Mutations in a nanobody modelled against a Synechococcus osmotic signal transduction related protein

The starting design was a 118-residue nanobody (VHH), modelled lying across strands and loops of an osmotic signal transduction related protein from Synechococcus, possibly a single domain of it. All structures and binding outcomes described here were computed, not measured. Numbering is sequential along each chain and follows no antibody scheme.

Target sequence: MMLTNDLITSENVSKDLLKAIYDAAFMETAWDDDGDLKINEDIGCSVFISDNQEKITFLRVFRFEEGVSRADRLEFVNRINDKYSFVRAMLTTYDTLAFDHDLFIKGGISKKNLVLATRFFLSIPLDAINDCGEELVA

Starting design: EVQLVESGGGLVQPGGSLRLSCAASDYTFSTYIMGWYRQAPGKGREFVAAISSSGSTYYADSVKGRFTISRDNSKNTVYLQMNSLRAEDTAVYYCAAFKERYLRVLYWGQGTQVTVSS

Here is the predicted structure of the unmutated complex.
């Protein structure tokens, strides 16, 4: 049984713990086909625990519109990173748009901080896309 | 460790076709995103095509409509059908395996040469 003020640490983090925290915060979650945790709120994102259990990663991937050149994709990604913080935007190895955020947990974070960081992450990608080049993203 | 072995490269005339294959040594092949990348002399490596574990396909604009990626999980093999080949398609083609969560290629093949020349 989890206590309300327990910290999330490298020693206790698990997918089941994170899901329980999100459920207690009344956030919609699901397991994907690989058994990884997804948040089904707003645009949604995946939630990963790093292999060394030192961080939690939020990830959301979008497709570009057809016909957008690689050069335009890279410049768009740079515009987002120039204007927005908290997230990293990138062109993936297969030419899609990704937003991620790494939340370091080794020193312990509160369950509330997890929920707030997740909600903040979810609030950014659409604003960044609309602000920096809505016509480029499908 | 995943080992990836490409085959099917060769010399072909413009307008011709080739089919590349990449065999993987890993029993968890069905869980990976598989891709093809290419590198022409003096240029950086560029994305060609990818296919997700669920079968979603992605193509670079320069090959869309001409190349088709597919996979056969029962044979641990990914394919690239290359039609309407052009001189600019000349490159070493590399098979790649990765997972979305890592945002990077985890394993590379050794490459197979494709030369399009009249």
């Amino acid at each position: 049984m989890m206590l309300t003020n327990d910290l999330i640490t490298s020693e206790n983090v698990s997918k089941d713990l994170l899901k329980a925290i999100y459920d207690a915060a009344f956030m919609e979650t699901a397991w994907d086909d690989d058994g990884d945790l997804k948040i089904n709120e707003d645009i949604g994102c995946s939630v990963f625990i790093s292999d060394n259990q030192e961080k939690i990663t939020f990830l959301r991937v979008f497709r570009f519109e057809e016909g957008v050149s690689r050069a335009d994709r890279l410049e768009f990604v740079n515009r987002i990173n120039d204007k927005y913080s908290f997230v990293r935007a990138m062109l993936t190895t297969y030419d899609t748009l990704a937003f991620d955020h790494d939340l370091f947990i080794k020193g312990g974070i509160s369950k509330k901080n997890l929920v707030l960081a997740t909600r903040f992450f979810l609030s950014i990608p659409l604003d960044a896309i609309n602000d920096c080049g809505e016509e480029l993203v499908a | 460790e995943v080992q990836l072995v490409e085959s099917g490269g060769g010399l072909v005339q413009p307008g011709g076709s080739l089919r590349l294959s990449c065999a993987a040594s890993d029993y968890t092949f069905s869980t990976y995103i598989m891709g093809w990348y290419r590198q022409a002399p003096g240029k950086g490596r560029e994305f060609v095509a990818a296919i997700s574990s669920s079968g979603s396909t992605y193509y670079a604009d320069s090959v869309k409509g001409r190349f088709t990626i597919s996979r056969d999980n029962s044979k641990n093999t990914v394919y690239l059908q290359m039609n309407s080949l052009r001189a600019e398609d000349t490159a070493v083609y590399y098979c790649a395996a990765f997972k979305e969560r890592y945002l990077r290629v985890l394993y590379w093949g050794q490459g197979t040469q494709v030369t399009v020349s009249s």

The nanobody's framework and CDR2 gripped a target loop: binder Y37 hydrogen-bonded to target T93, F47 lay against target Y94 and D95, and Y58 against target R63, Y94 and T96. Framework D61 and K64 formed salt bridges with target R73 and E66, respectively. In CDR3, F98 touched target Y94, E100 lay over target L59 and V61, and L103 over target L59 and M90. Binder R101 rested on target F48 and hydrogen-bonded to the backbone of target I49, while binder Y102 hydrogen-bonded to target D51. Each design was built from, and compared with, the best so far, called the reference.

R101S, within CDR3 of the binder, was predicted to strongly disfavor binding. Serine is too short to reproduce the arginine's reach across target F48 to the I49 backbone. The variant could not be placed reliably on the target, suggesting that the starting arrangement depended on this arginine. The starting design remained the reference.

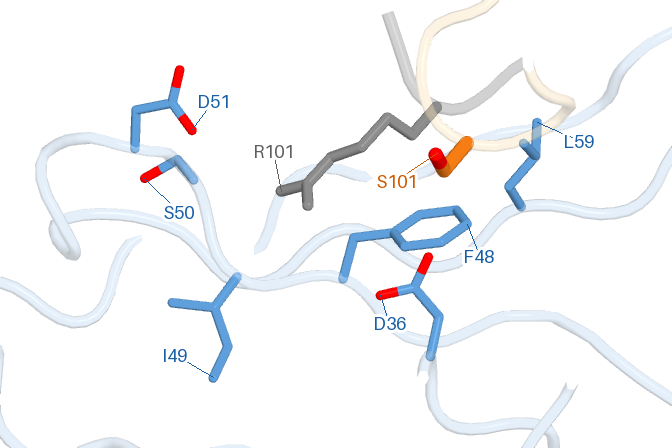
R101S near target F48, I49 and D51, with the old side chain in gray, the new one in orange and target residues in blue. Each close-up shows one of several predicted models, with close polar atoms joined by dashes; the discussion ignores those that don't recur across predictions.

The CDR3 combination F98L, R101K, Y102V and L103M was flagged for a large predicted affinity loss. It replaced residues that had engaged target Y94, F48, I49, D51, L59 and M90. No dependable binding geometry emerged, so the new contacts and the share of each mutation were unknown. The reference was kept.

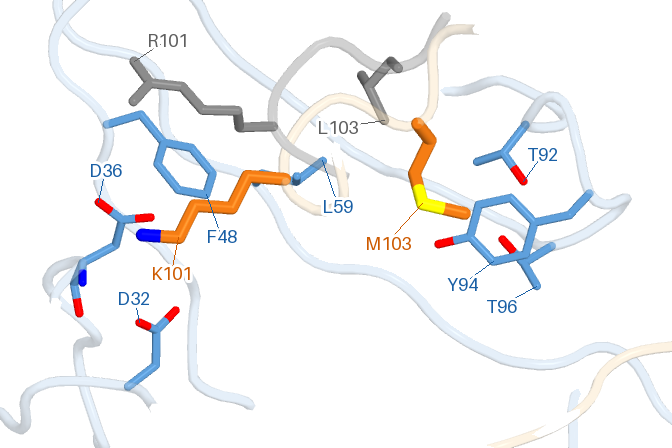
L103M and R101K near target D36, F48, L59 and T92, with the variant superimposed on the earlier design's pose.

With F98I, E100K, R101S and Y102F in CDR3, the modelled interaction benefited greatly. Where the glutamate had lain over hydrophobic residues, binder K100 formed salt bridges with target D32, D34 and D36 and lay against target D36 and F48. S101 still touched target F48, I98 only grazed target T93 and Y94, and F102 had no lasting partner. Target D51 now paired with binder K99, binder S53 hydrogen-bonded to target D34, and binder L103 reached target T92. Reversing a charge beside an aspartate cluster was a plausible source of the gain, although no design isolated it. This variant became the reference.

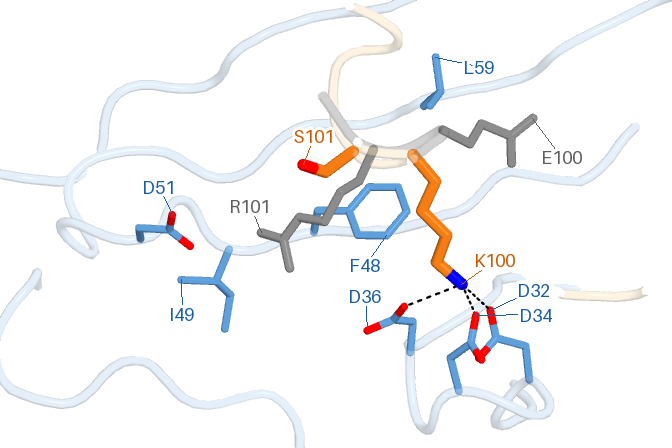
E100K and R101S near target D32, D34, D36, F48 and D51.

The mutant carrying S30E in CDR1 and S53V, T57S and Y58G in CDR2 was classified as strongly affinity-reducing in the model. Glycine gave up the tyrosine's contacts with target R63, Y94 and T96, and S57 lacked the backbone hydrogen bond that T57 had made to target R63. V53 touched target D34 without hydrogen-bonding to it, and E30 lost a faint contact there. Binder S54 picked up bonds to target D34, but binder I33, Y37 and F47 lost packing against target Y94, T93 and D95, respectively. The grip on that loop appeared to have loosened, and the mutations were discarded.

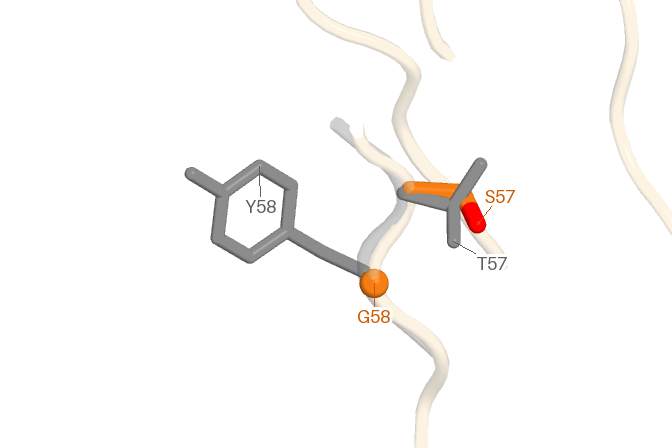
Y58G and T57S, with the old binder superimposed on the new pose and no target residue near enough to be drawn.

S101R, restoring the original CDR3 residue, was likely a major setback according to the prediction. The arginine kept the contact with target F48, added one with S50, regained the I49 backbone hydrogen bond and formed a salt bridge with target D51. These richer contacts did not explain the result. Since the opposite exchange had been harmful in the starting design, the preference here evidently depended on the surrounding loop. S101 was retained.

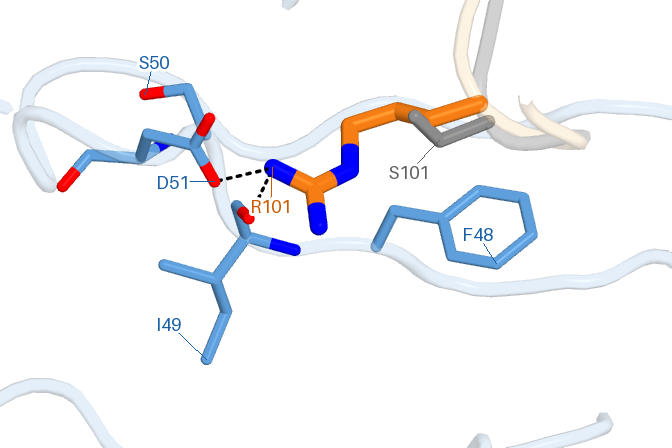
S101R near target F48, I49, S50 and D51.

S30R, I33L, A50K and S101E, spread over all the CDRs, were predicted to disfavor binding strongly. E101 still touched target F48 but brought a negative charge close to target D51, a probable repulsion. L33 only brushed target Y94, K50 kept the alanine's contact with it, and R30 found no stable partner. Binder S54 gained contacts with target D33 and D34, while the links from binder F47, T57 and K64 to target D95, R63 and E66, respectively, disappeared. No single cause could be assigned, and the reference stood.

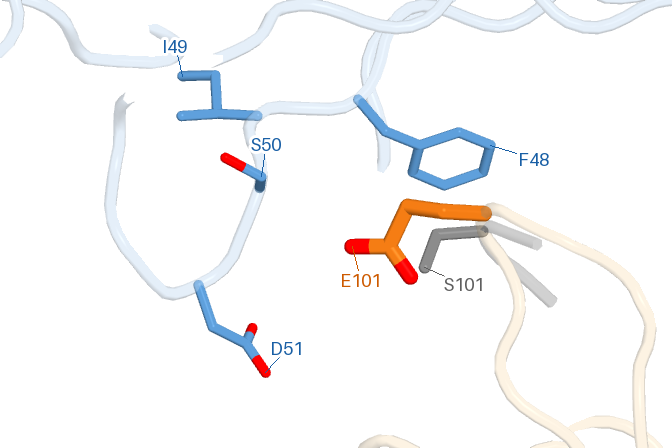
S101E near target F48, S50 and D51.

K99R in CDR3 was flagged as a possible no-op for predicted affinity. Arginine formed a salt bridge with target D51 just as lysine had, suggesting that the positive charge mattered more than the shape of the group carrying it. K99 was kept.

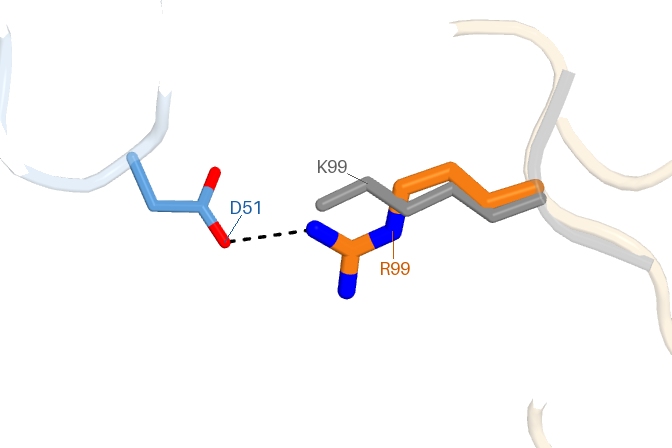
K99R beside target D51.

With S30R and T31I in CDR1, Y58F in CDR2 and S101A in CDR3, the computed interaction suffered. F58 preserved the ring contacts with target R63, Y94 and T96, and A101 still met target F48. Contact with target D34 faded at binder position 31 and vanished at position 30. Isoleucine is a poorer neighbor for a carboxylate than threonine, but the lost hydroxyls at binder positions 58 and 101 could also have contributed. The reference was unchanged.

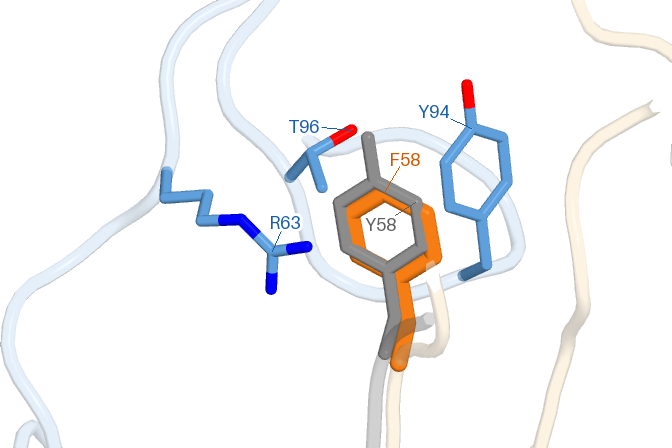
Y58F among target R63, Y94 and T96.

The CDR3 mutant F102D was classified as affinity-enhancing in the model. The phenylalanine had made no persistent contact, and the aspartate merely grazed target M90, so direct contacts offered little explanation. A small polar residue may have suited this largely unengaged position better than a hydrophobic ring. This design became the reference.

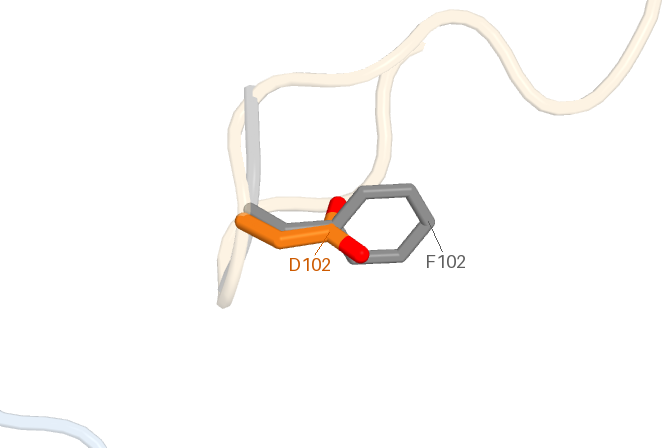
F102D, with no target residue near enough to be drawn.

S56R, T57D and Y58A in CDR2, together with D102E in CDR3, were likely a severe setback for predicted binding. R56 and E102 kept the faint contacts of their predecessors with target R63 and M90, respectively, and D57 kept the backbone hydrogen bond to target R63. A58, however, only skimmed target R63 and no longer reached Y94 or T96. Loss of the ring was the most visible change, though it was not tested alone. None of these mutations was carried forward.

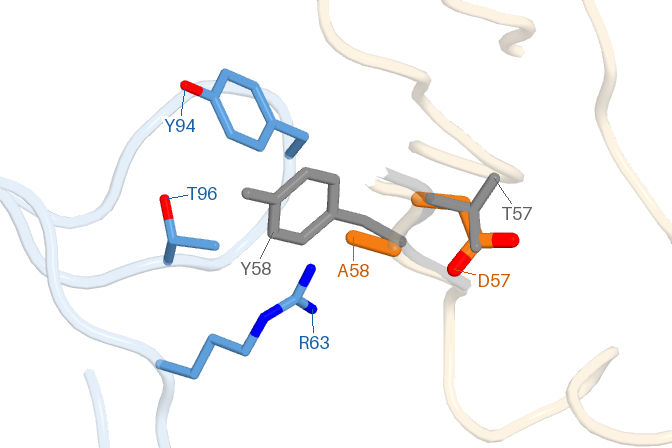
Y58A and T57D near target R63, Y94 and T96.

L103H, within CDR3, was predicted to disfavor binding. Leucine had rested against target L59, M90 and Y94. Histidine exchanged the M90 contact for one with target T92 and hydrogen-bonded to target Y94 and, through backbone, to T93, while binder I98 moved against target Y94. The new bonds apparently did not compensate for replacing an aliphatic side chain with a ring on this largely hydrophobic patch. L103 was retained.

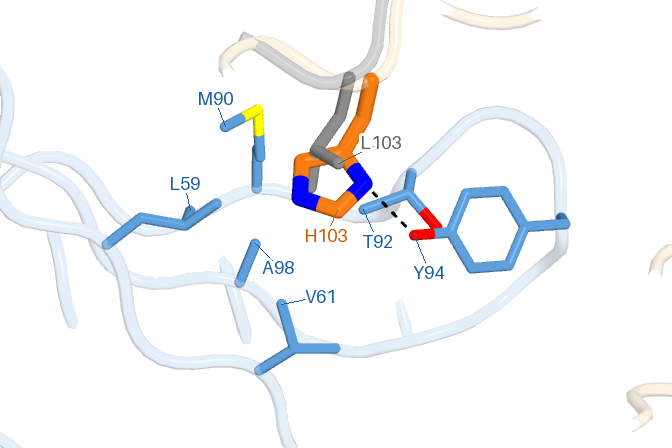
L103H near target L59, M90, T92 and Y94.

A50T, S53A and Y58W in CDR2, with L103I in CDR3, drew a flag for a large computed affinity loss. T50 and W58 preserved the earlier packing, and W58 added a hydrogen bond to the backbone of target Y94. A53 lost the hydrogen bond to target D34, which binder S54 took up, and I103 traded target M90 for T92. Binder T57 lost its bond to target R63, binder K100 lost its salt bridge with target D32, and binder D61 approached the like-charged target E66. These scattered changes suggested a shifted fit, and the reference was kept.

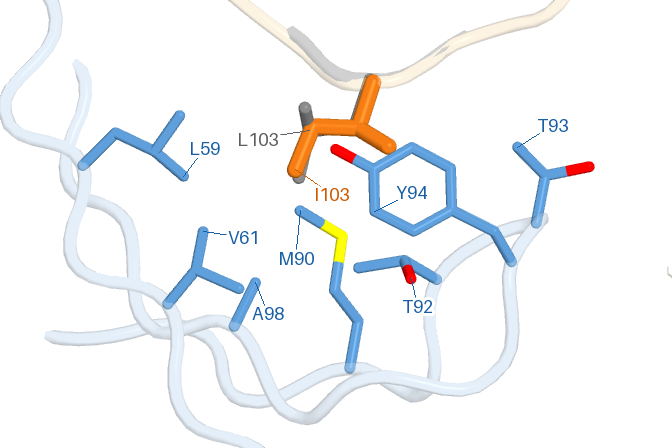
L103I near target L59, M90, T92 and Y94.

With I33G in CDR1, the predicted interaction suffered greatly. Isoleucine had been seated against target Y94, which glycine scarcely reached. Binder I98 closed in on target T93 and Y94, apparently without replacing that support; glycine may also have made the binder backbone more flexible. I33 was retained.

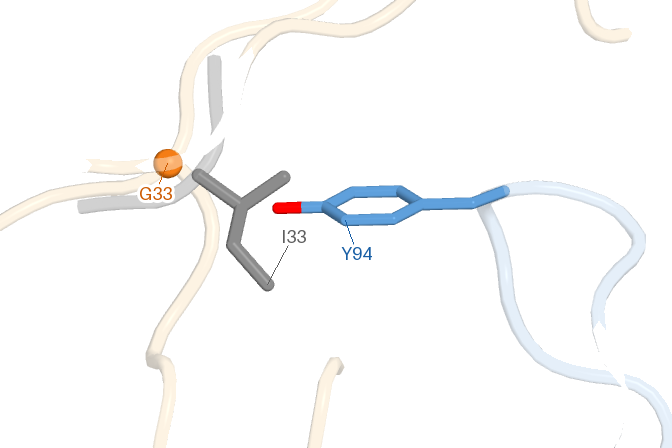
I33G beside target Y94.

The mutant combining I33R in CDR1, T57I in CDR2, and S101D and L103I in CDR3 was classified as strongly affinity-reducing by prediction. The original residues had engaged target Y94, R63, F48 and the L59 and M90 patch. The variant had no trustworthy placement, leaving its contacts unknown, although introducing charges at packing positions may have been costly. The reference stood.

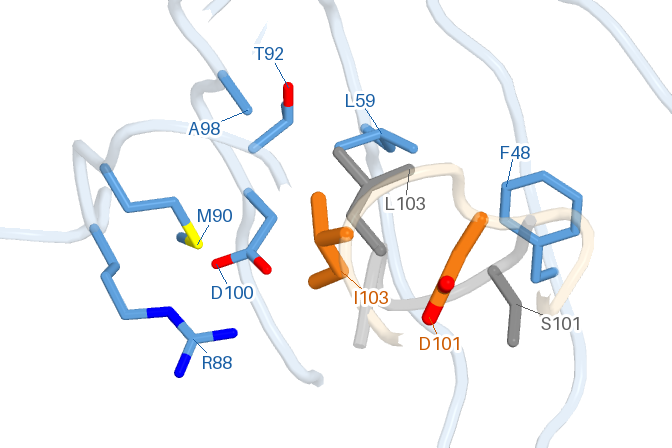
L103I and S101D near target F48, L59, M90 and T92.

L103F in CDR3 was likely a setback for modelled binding. Phenylalanine kept the leucine's contacts with target L59, M90 and Y94, extended to target V61, T92 and A98, and gained a backbone hydrogen bond to target T93. The broader footprint did not account for the decline; as with histidine, a rigid ring may have fitted less comfortably than leucine. The mutation was not adopted.

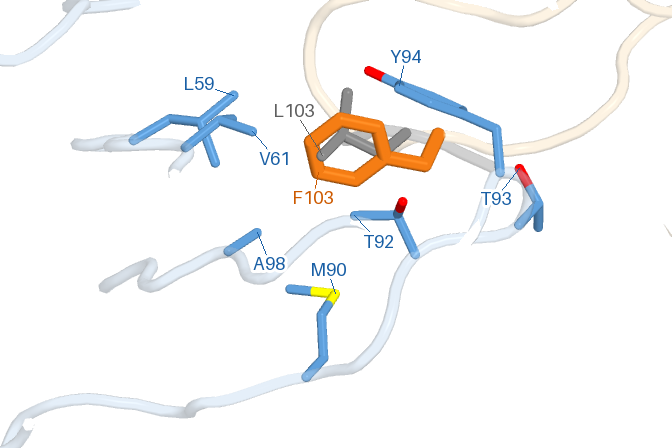
L103F among target L59, V61, M90, T92, Y94 and A98.

The best design overall carried F98I, E100K, R101S and Y102D relative to the start. Its predicted binding was far better than that of the starting design, and its interface was modelled with confidence.

Final design: EVQLVESGGGLVQPGGSLRLSCAASDYTFSTYIMGWYRQAPGKGREFVAAISSSGSTYYADSVKGRFTISRDNSKNTVYLQMNSLRAEDTAVYYCAAIKKSDLRVLYWGQGTQVTVSS

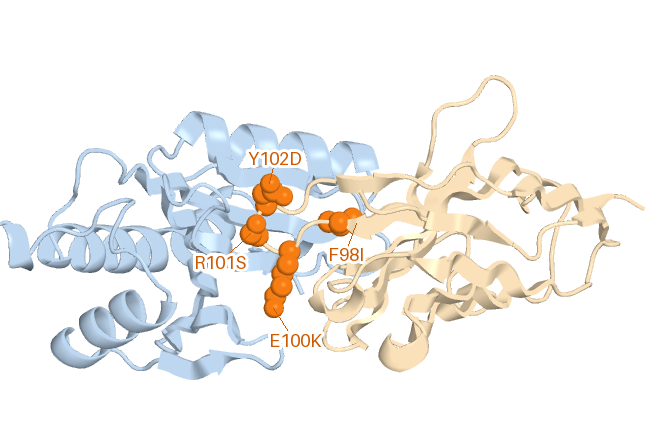
The whole final complex, with the target in pale blue, the binder in pale orange and side chains that differ from the start as orange spheres.

The predictions favored positive charge facing the target's aspartates: lysine at binder position 100 for D32, D34 and D36, and lysine or arginine at position 99 for D51. They also favored a close hydrophobic enclosure of target Y94 by binder I33, F47, A50, Y58 and L103, with I33 and L103 supported by single mutations and Y58 only by combined ones. Binder Y37, S53, T57 and K64 supplied polar links to target T93, D34, R63 and E66, respectively. In the final CDR3, serine was preferred at position 101, aspartate over phenylalanine at 102, and leucine at 103 against target L59 and M90. The predictions argued against glycine at 33, rings at 103 and, in this loop, arginine at 101, and more tentatively against small residues at 58 or an acid at 101 near target D51. Additional contacts alone did not assure better predicted binding.